How does a small helical binder get a grip on a site where greasy side chains sit among charged ones and exposed backbone? It has to cover the nonpolar surface without stranding polar groups away from water. That was the problem posed to a 91-residue minibinder by the bacterial UPF0102 protein HGMM_F04B01C07.

Target: MNRRQALGKWGEETARRYLLNRGYHILEQNVRTPYGEIDLIVQRVDDPIVVFVEVKTRASSSLGWPEESVTLRKASHLLASADHYAAEHGIESWQIDVISIIGTPGKGYRLRHFENALGG

Starting binder: MSENSALSPELQRLLNAILAVGRELGLSRAAQAKVIMSAETGDPLDLKASPRAQAVAERVNRAVRRYVRGEATADETTAEVDRILEEVRRQ

This is the structural model for those sequences.
């Protein structure tokens, strides 16, 4: 596994732990659709809304957060992927969140959680 | 980057404008995403929607294509999409 793959896997696990600690249940991980992959699918116990999560991970940087972490192209693919999955599973209420992580395994990290990041 | 946005402020505004037109037309989120994806690929836009919804979506798609080609800024594109929405709401 190369460094980029390892960083990505670490980021997904970090996001998973963060979500679990915030009261979410993990429904599925790394789900393939015709429009791309969905990193995490989660839901709070008391909430009918299913949450599709995109995880973005970067190595530590002294320059702060990336200026642009999700492009219009990526947003369209995320929306299409979520809609496809929701239709297949009879999910009536859903949203897309983005979790952005800067850091490296074992050296700490910073995390931002953008709830309902793609509106609509 | 805005306080609660994963996209740049200008891209967030553009995405919101595109989605607002889609909501006004009663389009599914998949259909709304096709407006953007079709602009990226150049493929014809076919939404299986009413002739009116299709025509409006094609106008939005043409605006987004200019943005994709670098012929318009995100803010210029947002302004055009907002004008389309205003026209739809008046009709």
């Amino acid at each position: 596994m190369n460094r980029r793959q390892a960083l990505g896997k670490w980021g997904e696990e970090t996001a998973r732990r963060y979500l679990l600690n915030r009261g979410y249940h993990i429904l599925e991980q790394n789900v393939r659709t015709p429009y791309g992959e969905i990193d995490l699918i989660v839901q709070r116990v008391d909430d009918p809304i299913v949450v599709f999560v995109e995880v973005k991970t970067r190595a530590s940087s002294s320059l702060g957060w990336p200026e642009e972490s999700v492009t219009l192209r990526k947003a369209s693919h995320l929306l299409a992927s979520a809609d496809h999955y929701a239709a297949e599973h009879g999910i009536e209420s859903w949203q897309i969140d983005v979790i952005s992580i800067i850091g490296t395994p074992g050296k700490g990290y910073r995390l931002r959680h953008f709830e309902n990041a793609l509106g609509g | 980057m805005s306080e609660n946005s994963a996209l740049s402020p200008e891209l967030q505004r553009l995405l919101n404008a595109i989605l607002a037109v889609g909501r006004e037309l009663g389009l599914s989120r998949a259909a709304q995403a096709k407006v953007i994806m079709s602009a990226e690929t150049g493929d014809p836009l076919d939404l299986k929607a009413s002739p009116r919804a299709q025509a409006v979506a094609e106008r939005v798609n043409r605006a987004v294509r200019r943005y994709v080609r670098g012929e318009a800024t995100a803010d210029e594109t947002t302004a055009e999409v907002d004008r389309i929405l205003e026209e739809v709401r008046r009709q």

All structures and binding effects here were computed, not measured at the bench.

Initially, the binder's N-terminal loop lay against target Val70, Val98 and Phe114, and helix 1 touched target Leu118. Helix 2 ran along the target helix spanning Leu72 to Asp83. Each design was made from the incumbent, the best one so far.

The model suggested that leucine 15 to phenylalanine, leucine 19 to arginine and methionine 37 to lysine together hindered recognition of the target. In helix 1, Phe15 added target Leu72, Ala75 and Leu79 to the old Leu118 contact, and Arg19 hydrogen-bonded to target Gly120's backbone. In helix 2, however, Lys37 only grazed target Ser76, where methionine had packed. New contacts alone did not make a better design.

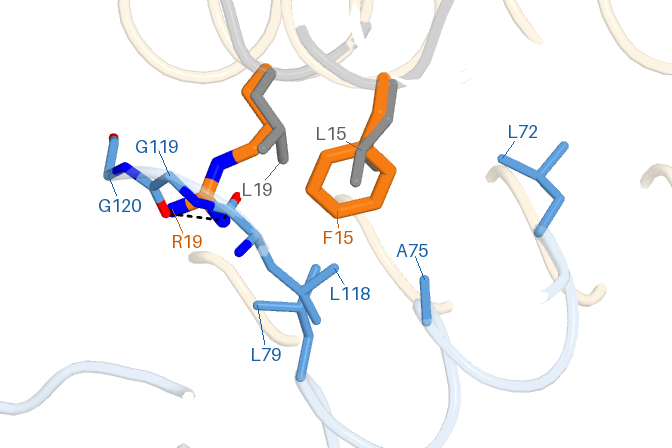
Leucine 15 to phenylalanine and leucine 19 to arginine (old gray, new orange), with target Leu72, Leu118 and Gly120 (blue). Throughout, dashed lines are the polar contacts of just the one model drawn; the discussion ignores those that don't recur across predictions.

Swapped into the incumbent, alanine 6 to phenylalanine, leucine 19 to glutamine and arginine 29 to tryptophan impaired predicted binding. In the loop, Phe6 reached target Lys56 and Ala117 but lost alanine's backbone hydrogen bonds to Ser69 and Val70. That may have outweighed the gains in helix 2, where Trp29 added target Leu79 and Asp83 to arginine's contact with Trp94.

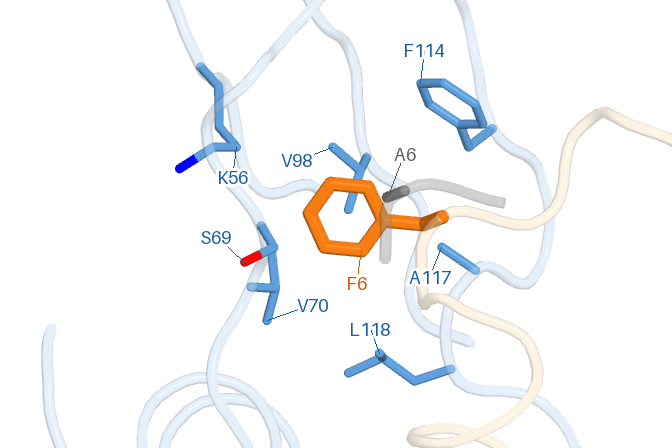
Alanine 6 to phenylalanine, with target Ser69, Val70 and Phe114.

Leucine 19 to arginine with methionine 37 to lysine was computed to be unfavorable for binding. Neither new side chain found a firm partner, the binder shifted, and its Leu15 left target Leu118. Trading nonpolar residues for charges apparently bought little here.

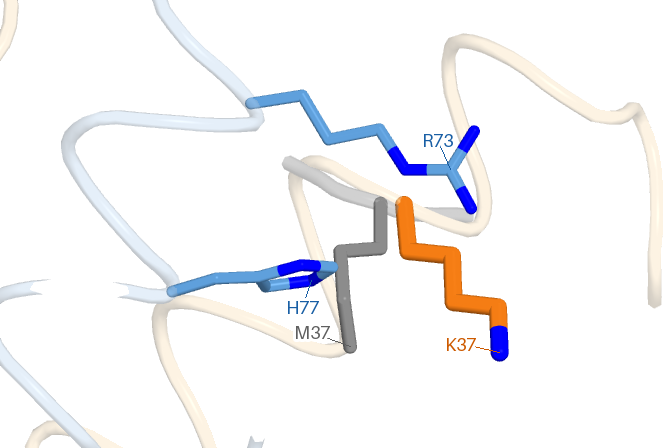
Methionine 37 to lysine near target Arg73 and His77, with the old binder overlaid on the new pose.

With serine 5 mutated to tryptophan and alanine 33 to glutamate, predicted binding diminished sharply, and no reliable complex emerged. Ser5 had only brushed target Phe114, whereas Ala33 had nestled against target Ser76 and Ala80. A larger, charged residue may not have fitted there, though either mutation could have been responsible.

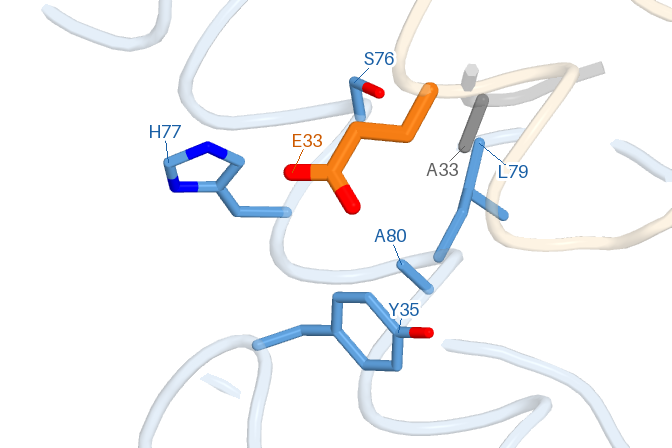
Alanine 33 to glutamate, with target Ser76 and Ala80.

The model suggested that serine 5 to valine, arginine 29 to valine and methionine 37 to threonine hindered recognition. Val5 remained peripheral and Val29 gained target Leu79 and Asp83, but the shorter Thr37 gave up packing against target Ser76, a possible cause.

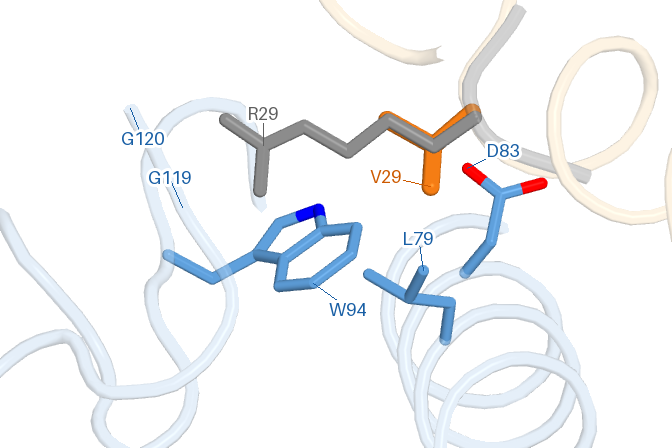
Arginine 29 to valine, with target Leu79, Asp83 and Trp94.

Introduced together, alanine 6 to lysine, leucine 11 to arginine and methionine 37 to asparagine severely impaired modelled binding. The binder could not be placed with confidence. Ala6 had faced target Val98 and Phe114, and Leu11 had skimmed target Val70 and Leu72, so the cost of burying charge was a plausible explanation.

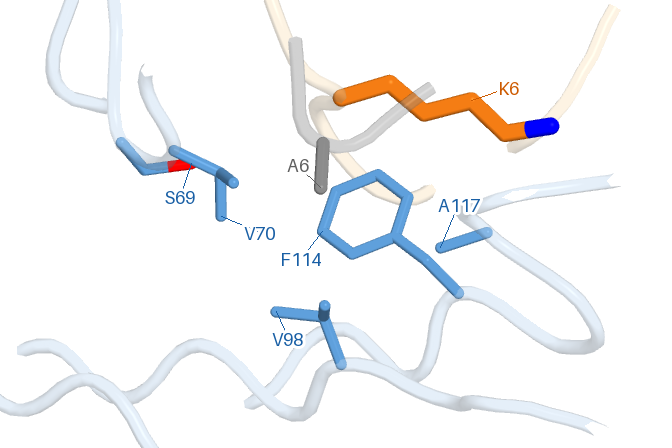
Alanine 6 to lysine, overlaid on the earlier pose, with target Val70, Val98 and Phe114.

Combining leucine 11 to valine, arginine 29 to tryptophan and valine 64 to serine was predicted to be unfavorable. Val11 met target Thr71 and Leu72, and Trp29 covered target Leu79 and Trp94, while Ser64 in helix 3 lost only a glancing touch on target Leu72. These contacts did not explain the result.

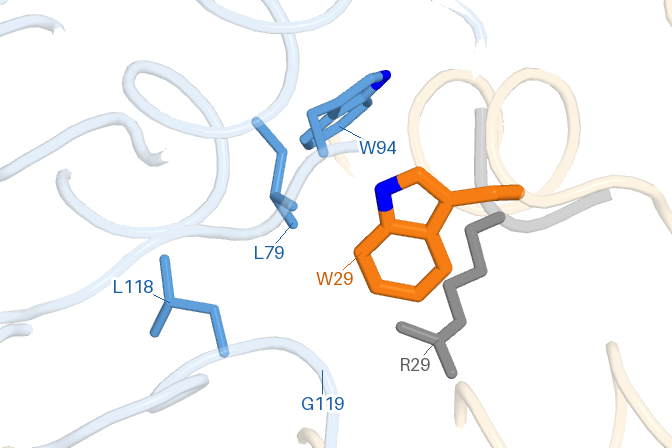
Arginine 29 to tryptophan near target Leu79 and Trp94, with the old binder overlaid on the new pose.

With alanine 6 mutated to valine, leucine 15 to phenylalanine and arginine 29 to tyrosine, predicted binding was greatly enhanced, and this design became the incumbent. The pose shifted. Val6 packed against target Glu67, Val70, Val98, Phe114 and Ala117, exchanging alanine's backbone bonds for one to Ala117. Phe15 moved from target Leu118 to Leu72 and Ala75, and Tyr29 spread across target Leu79, Asp83 and Trp94.

Binder Ser5 and Gln12 also gained hydrogen bonds to the target backbone at Ala117 and Leu118, respectively, and Leu19 settled onto target Leu79. Fuller nonpolar packing and backbone pairing probably worked together, but no single mutation could claim the credit.

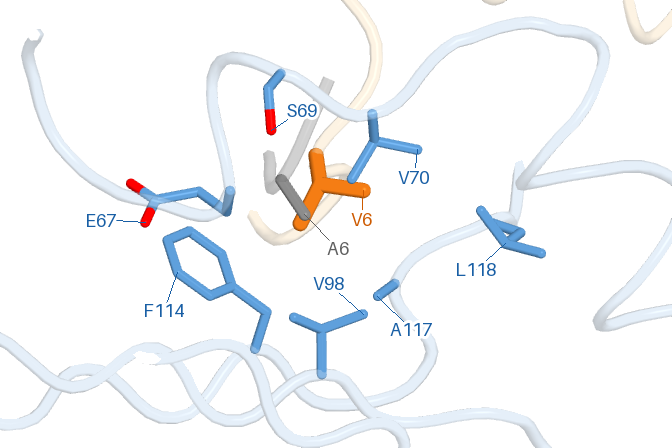
Alanine 6 to valine, with target Val70, Val98, Phe114 and Ala117.

The model suggested that valine 6 to alanine with alanine 31 to asparagine hindered recognition. Ala6 kept its backbone bond but packed only against target Val70 and Val98, and binder Ser5 lost its hydrogen bond. Position 31 had no lasting target contact either way, which pointed to the missing valine methyl groups.

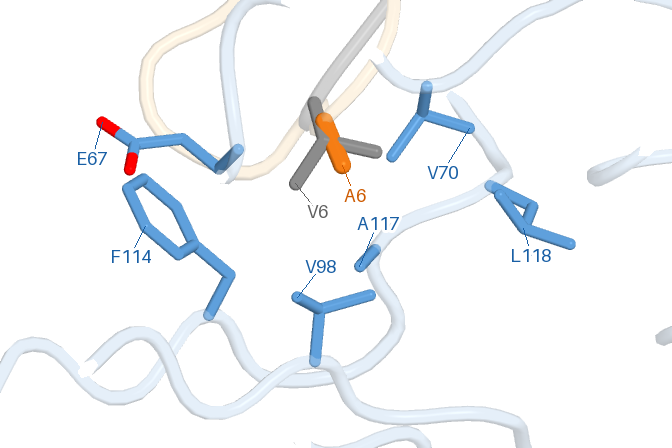
Valine 6 to alanine, with target Glu67, Val98 and Phe114.

Swapped into the incumbent, serine 2 to glutamate, phenylalanine 15 to valine and alanine 30 to arginine strongly impaired predicted binding. Arg30 traded target Tyr35 for a salt bridge with Asp83, but Glu2 found no partner and Val15 scarcely reached target Leu72. Binder Ser5 and Gln12 lost their hydrogen bonds. The salt bridge apparently could not cover these losses.

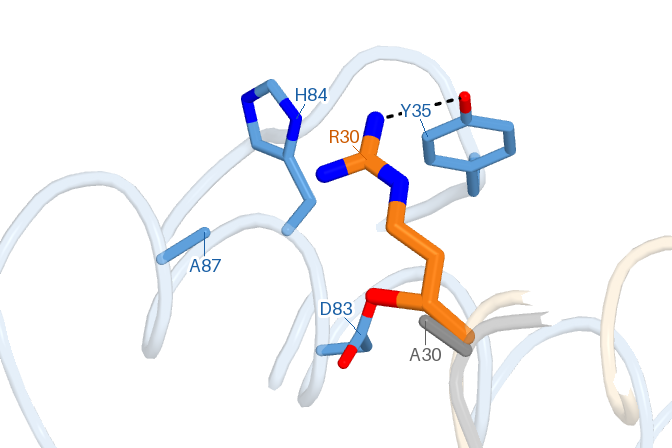
Alanine 30 to arginine near target Tyr35, Asp83 and His84, with the old binder overlaid on the new pose.

Leucine 7 to alanine with tyrosine 29 to isoleucine was highly unfavorable for computed binding, leaving no trustworthy pose. Leu7 had covered target Val70 and Ala75, and Tyr29 the patch around target Trp94, so shrinking both may have loosened two separate anchors.

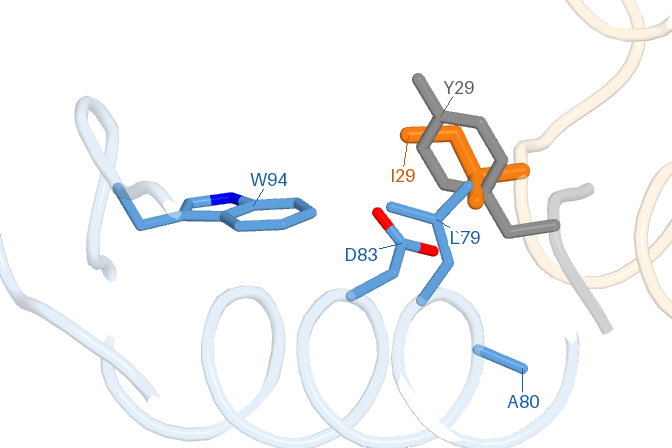
Tyrosine 29 to isoleucine, with target Leu79, Asp83 and Trp94.

With phenylalanine 15 mutated to histidine and glutamate 40 to aspartate, expected binding diminished greatly. Asp40 added a salt bridge to the existing contact with target Arg73, while His15 kept target Leu72 but lost Ala75. A smaller, more polar ring probably suited that greasy surface poorly.

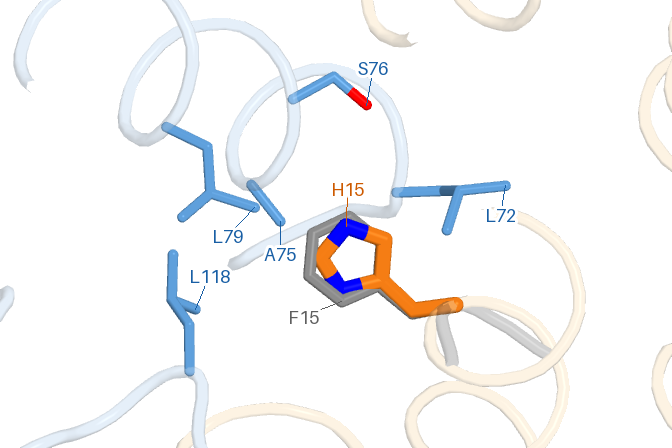
Phenylalanine 15 to histidine, with target Leu72 and Ala75.

The model suggested that leucine 7 to valine with phenylalanine 15 to arginine severely hindered recognition. No dependable complex was available to inspect. Both original residues had touched target Ala75, so shortening one and charging the other may have disrupted a shared hydrophobic cluster.

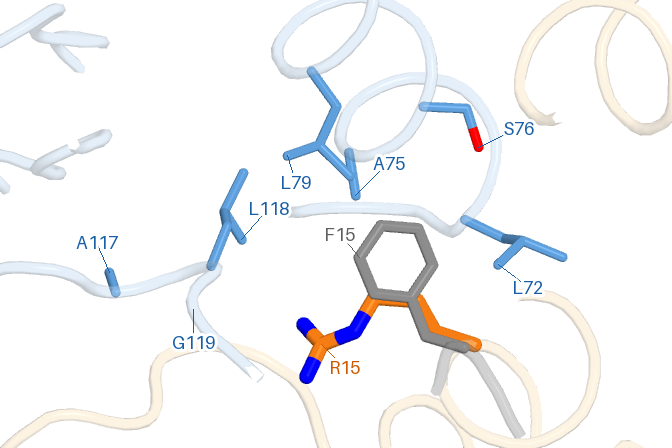
Phenylalanine 15 to arginine, with target Leu72, Ala75 and Leu79.

Placed in the incumbent, phenylalanine 15 to leucine, alanine 30 to phenylalanine and isoleucine 36 to leucine greatly impaired predicted binding. Leu36 retained target Leu72 and Ser76, Phe30 added target Asp83, and new hydrogen bonds appeared. However, Leu15 left target Leu72 and Ala75 for Leu79, which binder Leu19 released. Losing the ring at 15 was again a likely contributor.

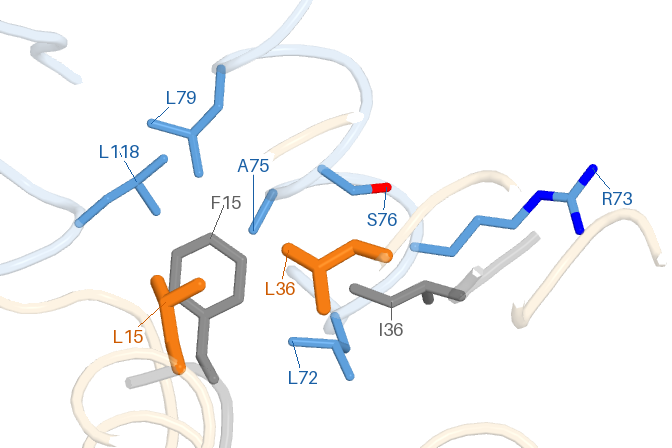
Phenylalanine 15 to leucine and isoleucine 36 to leucine, with target Leu72, Ser76 and Leu79.

Valine 6 to alanine with alanine 30 to glycine was predicted to be unfavorable. Despite an extra backbone bond to target Val70, Ala6 lost packing against target Glu67, Phe114 and Ala117. Gly30 let go of target Tyr35 and may also have made helix 2 less stable.

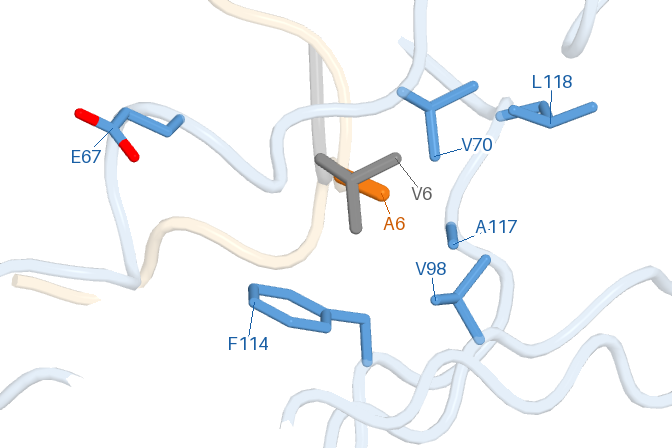
Valine 6 to alanine, with target Val70, Phe114 and Ala117.

With phenylalanine 15 mutated to tryptophan and methionine 37 to lysine, predicted binding was enhanced, and both mutations were kept. Trp15 held target Leu72 and Ala75, added Ser76 and Leu79, and hydrogen-bonded to the backbone of Leu118, something an indole NH can do and a phenyl ring cannot. Binder Leu19 released target Leu79, and Ile36 moved from target Ser76 to Arg73. Lys37 lost methionine's contact with target His77 and sat near the like-charged Arg73, so tryptophan was the likelier source of the gain, though it was never tested alone.

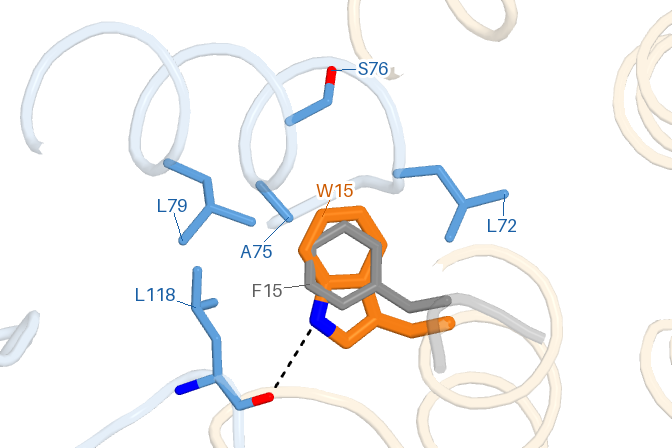
Phenylalanine 15 to tryptophan, with target Leu72, Ala75, Leu79 and Leu118.

That design, carrying Val6, Trp15, Tyr29 and Lys37, was the best overall, with a confidently modelled interface and far better predicted binding than the start.

Final binder: MSENSVLSPELQRLWNAILAVGRELGLSYAAQAKVIKSAETGDPLDLKASPRAQAVAERVNRAVRRYVRGEATADETTAEVDRILEEVRRQ

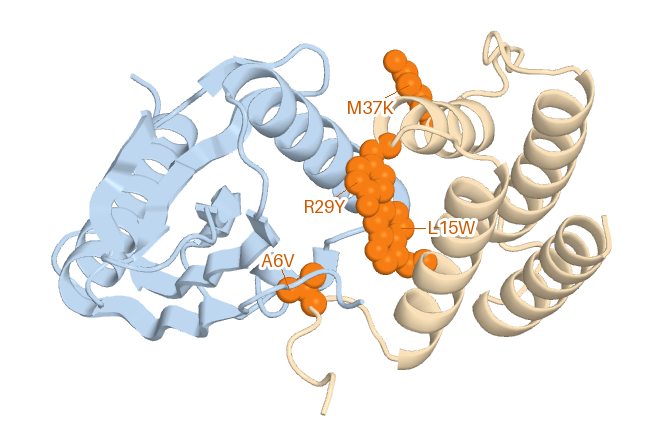
The final complex, with the target pale blue, the binder pale orange and the mutated side chains as orange spheres.

The predictions favored three main anchors on the binder: a compact, branched hydrophobe at 6 against target Val70, Val98 and Phe114; a large aromatic at 15 over target Leu72 and Ala75, ideally donating a hydrogen bond to Leu118; and tyrosine at 29 across target Leu79, Asp83 and Trp94. They also favored keeping binder Leu7, the small Ala30 and Ala33, Ser5 and Gln12 to pair with the target backbone, and Glu40 opposite target Arg73. Designs with charges at binder positions 6, 15 or 33, or with trimmed anchors, fared poorly, and added salt bridges did not rescue lost packing. Since mutations always came in groups, each of these preferences remained an inference.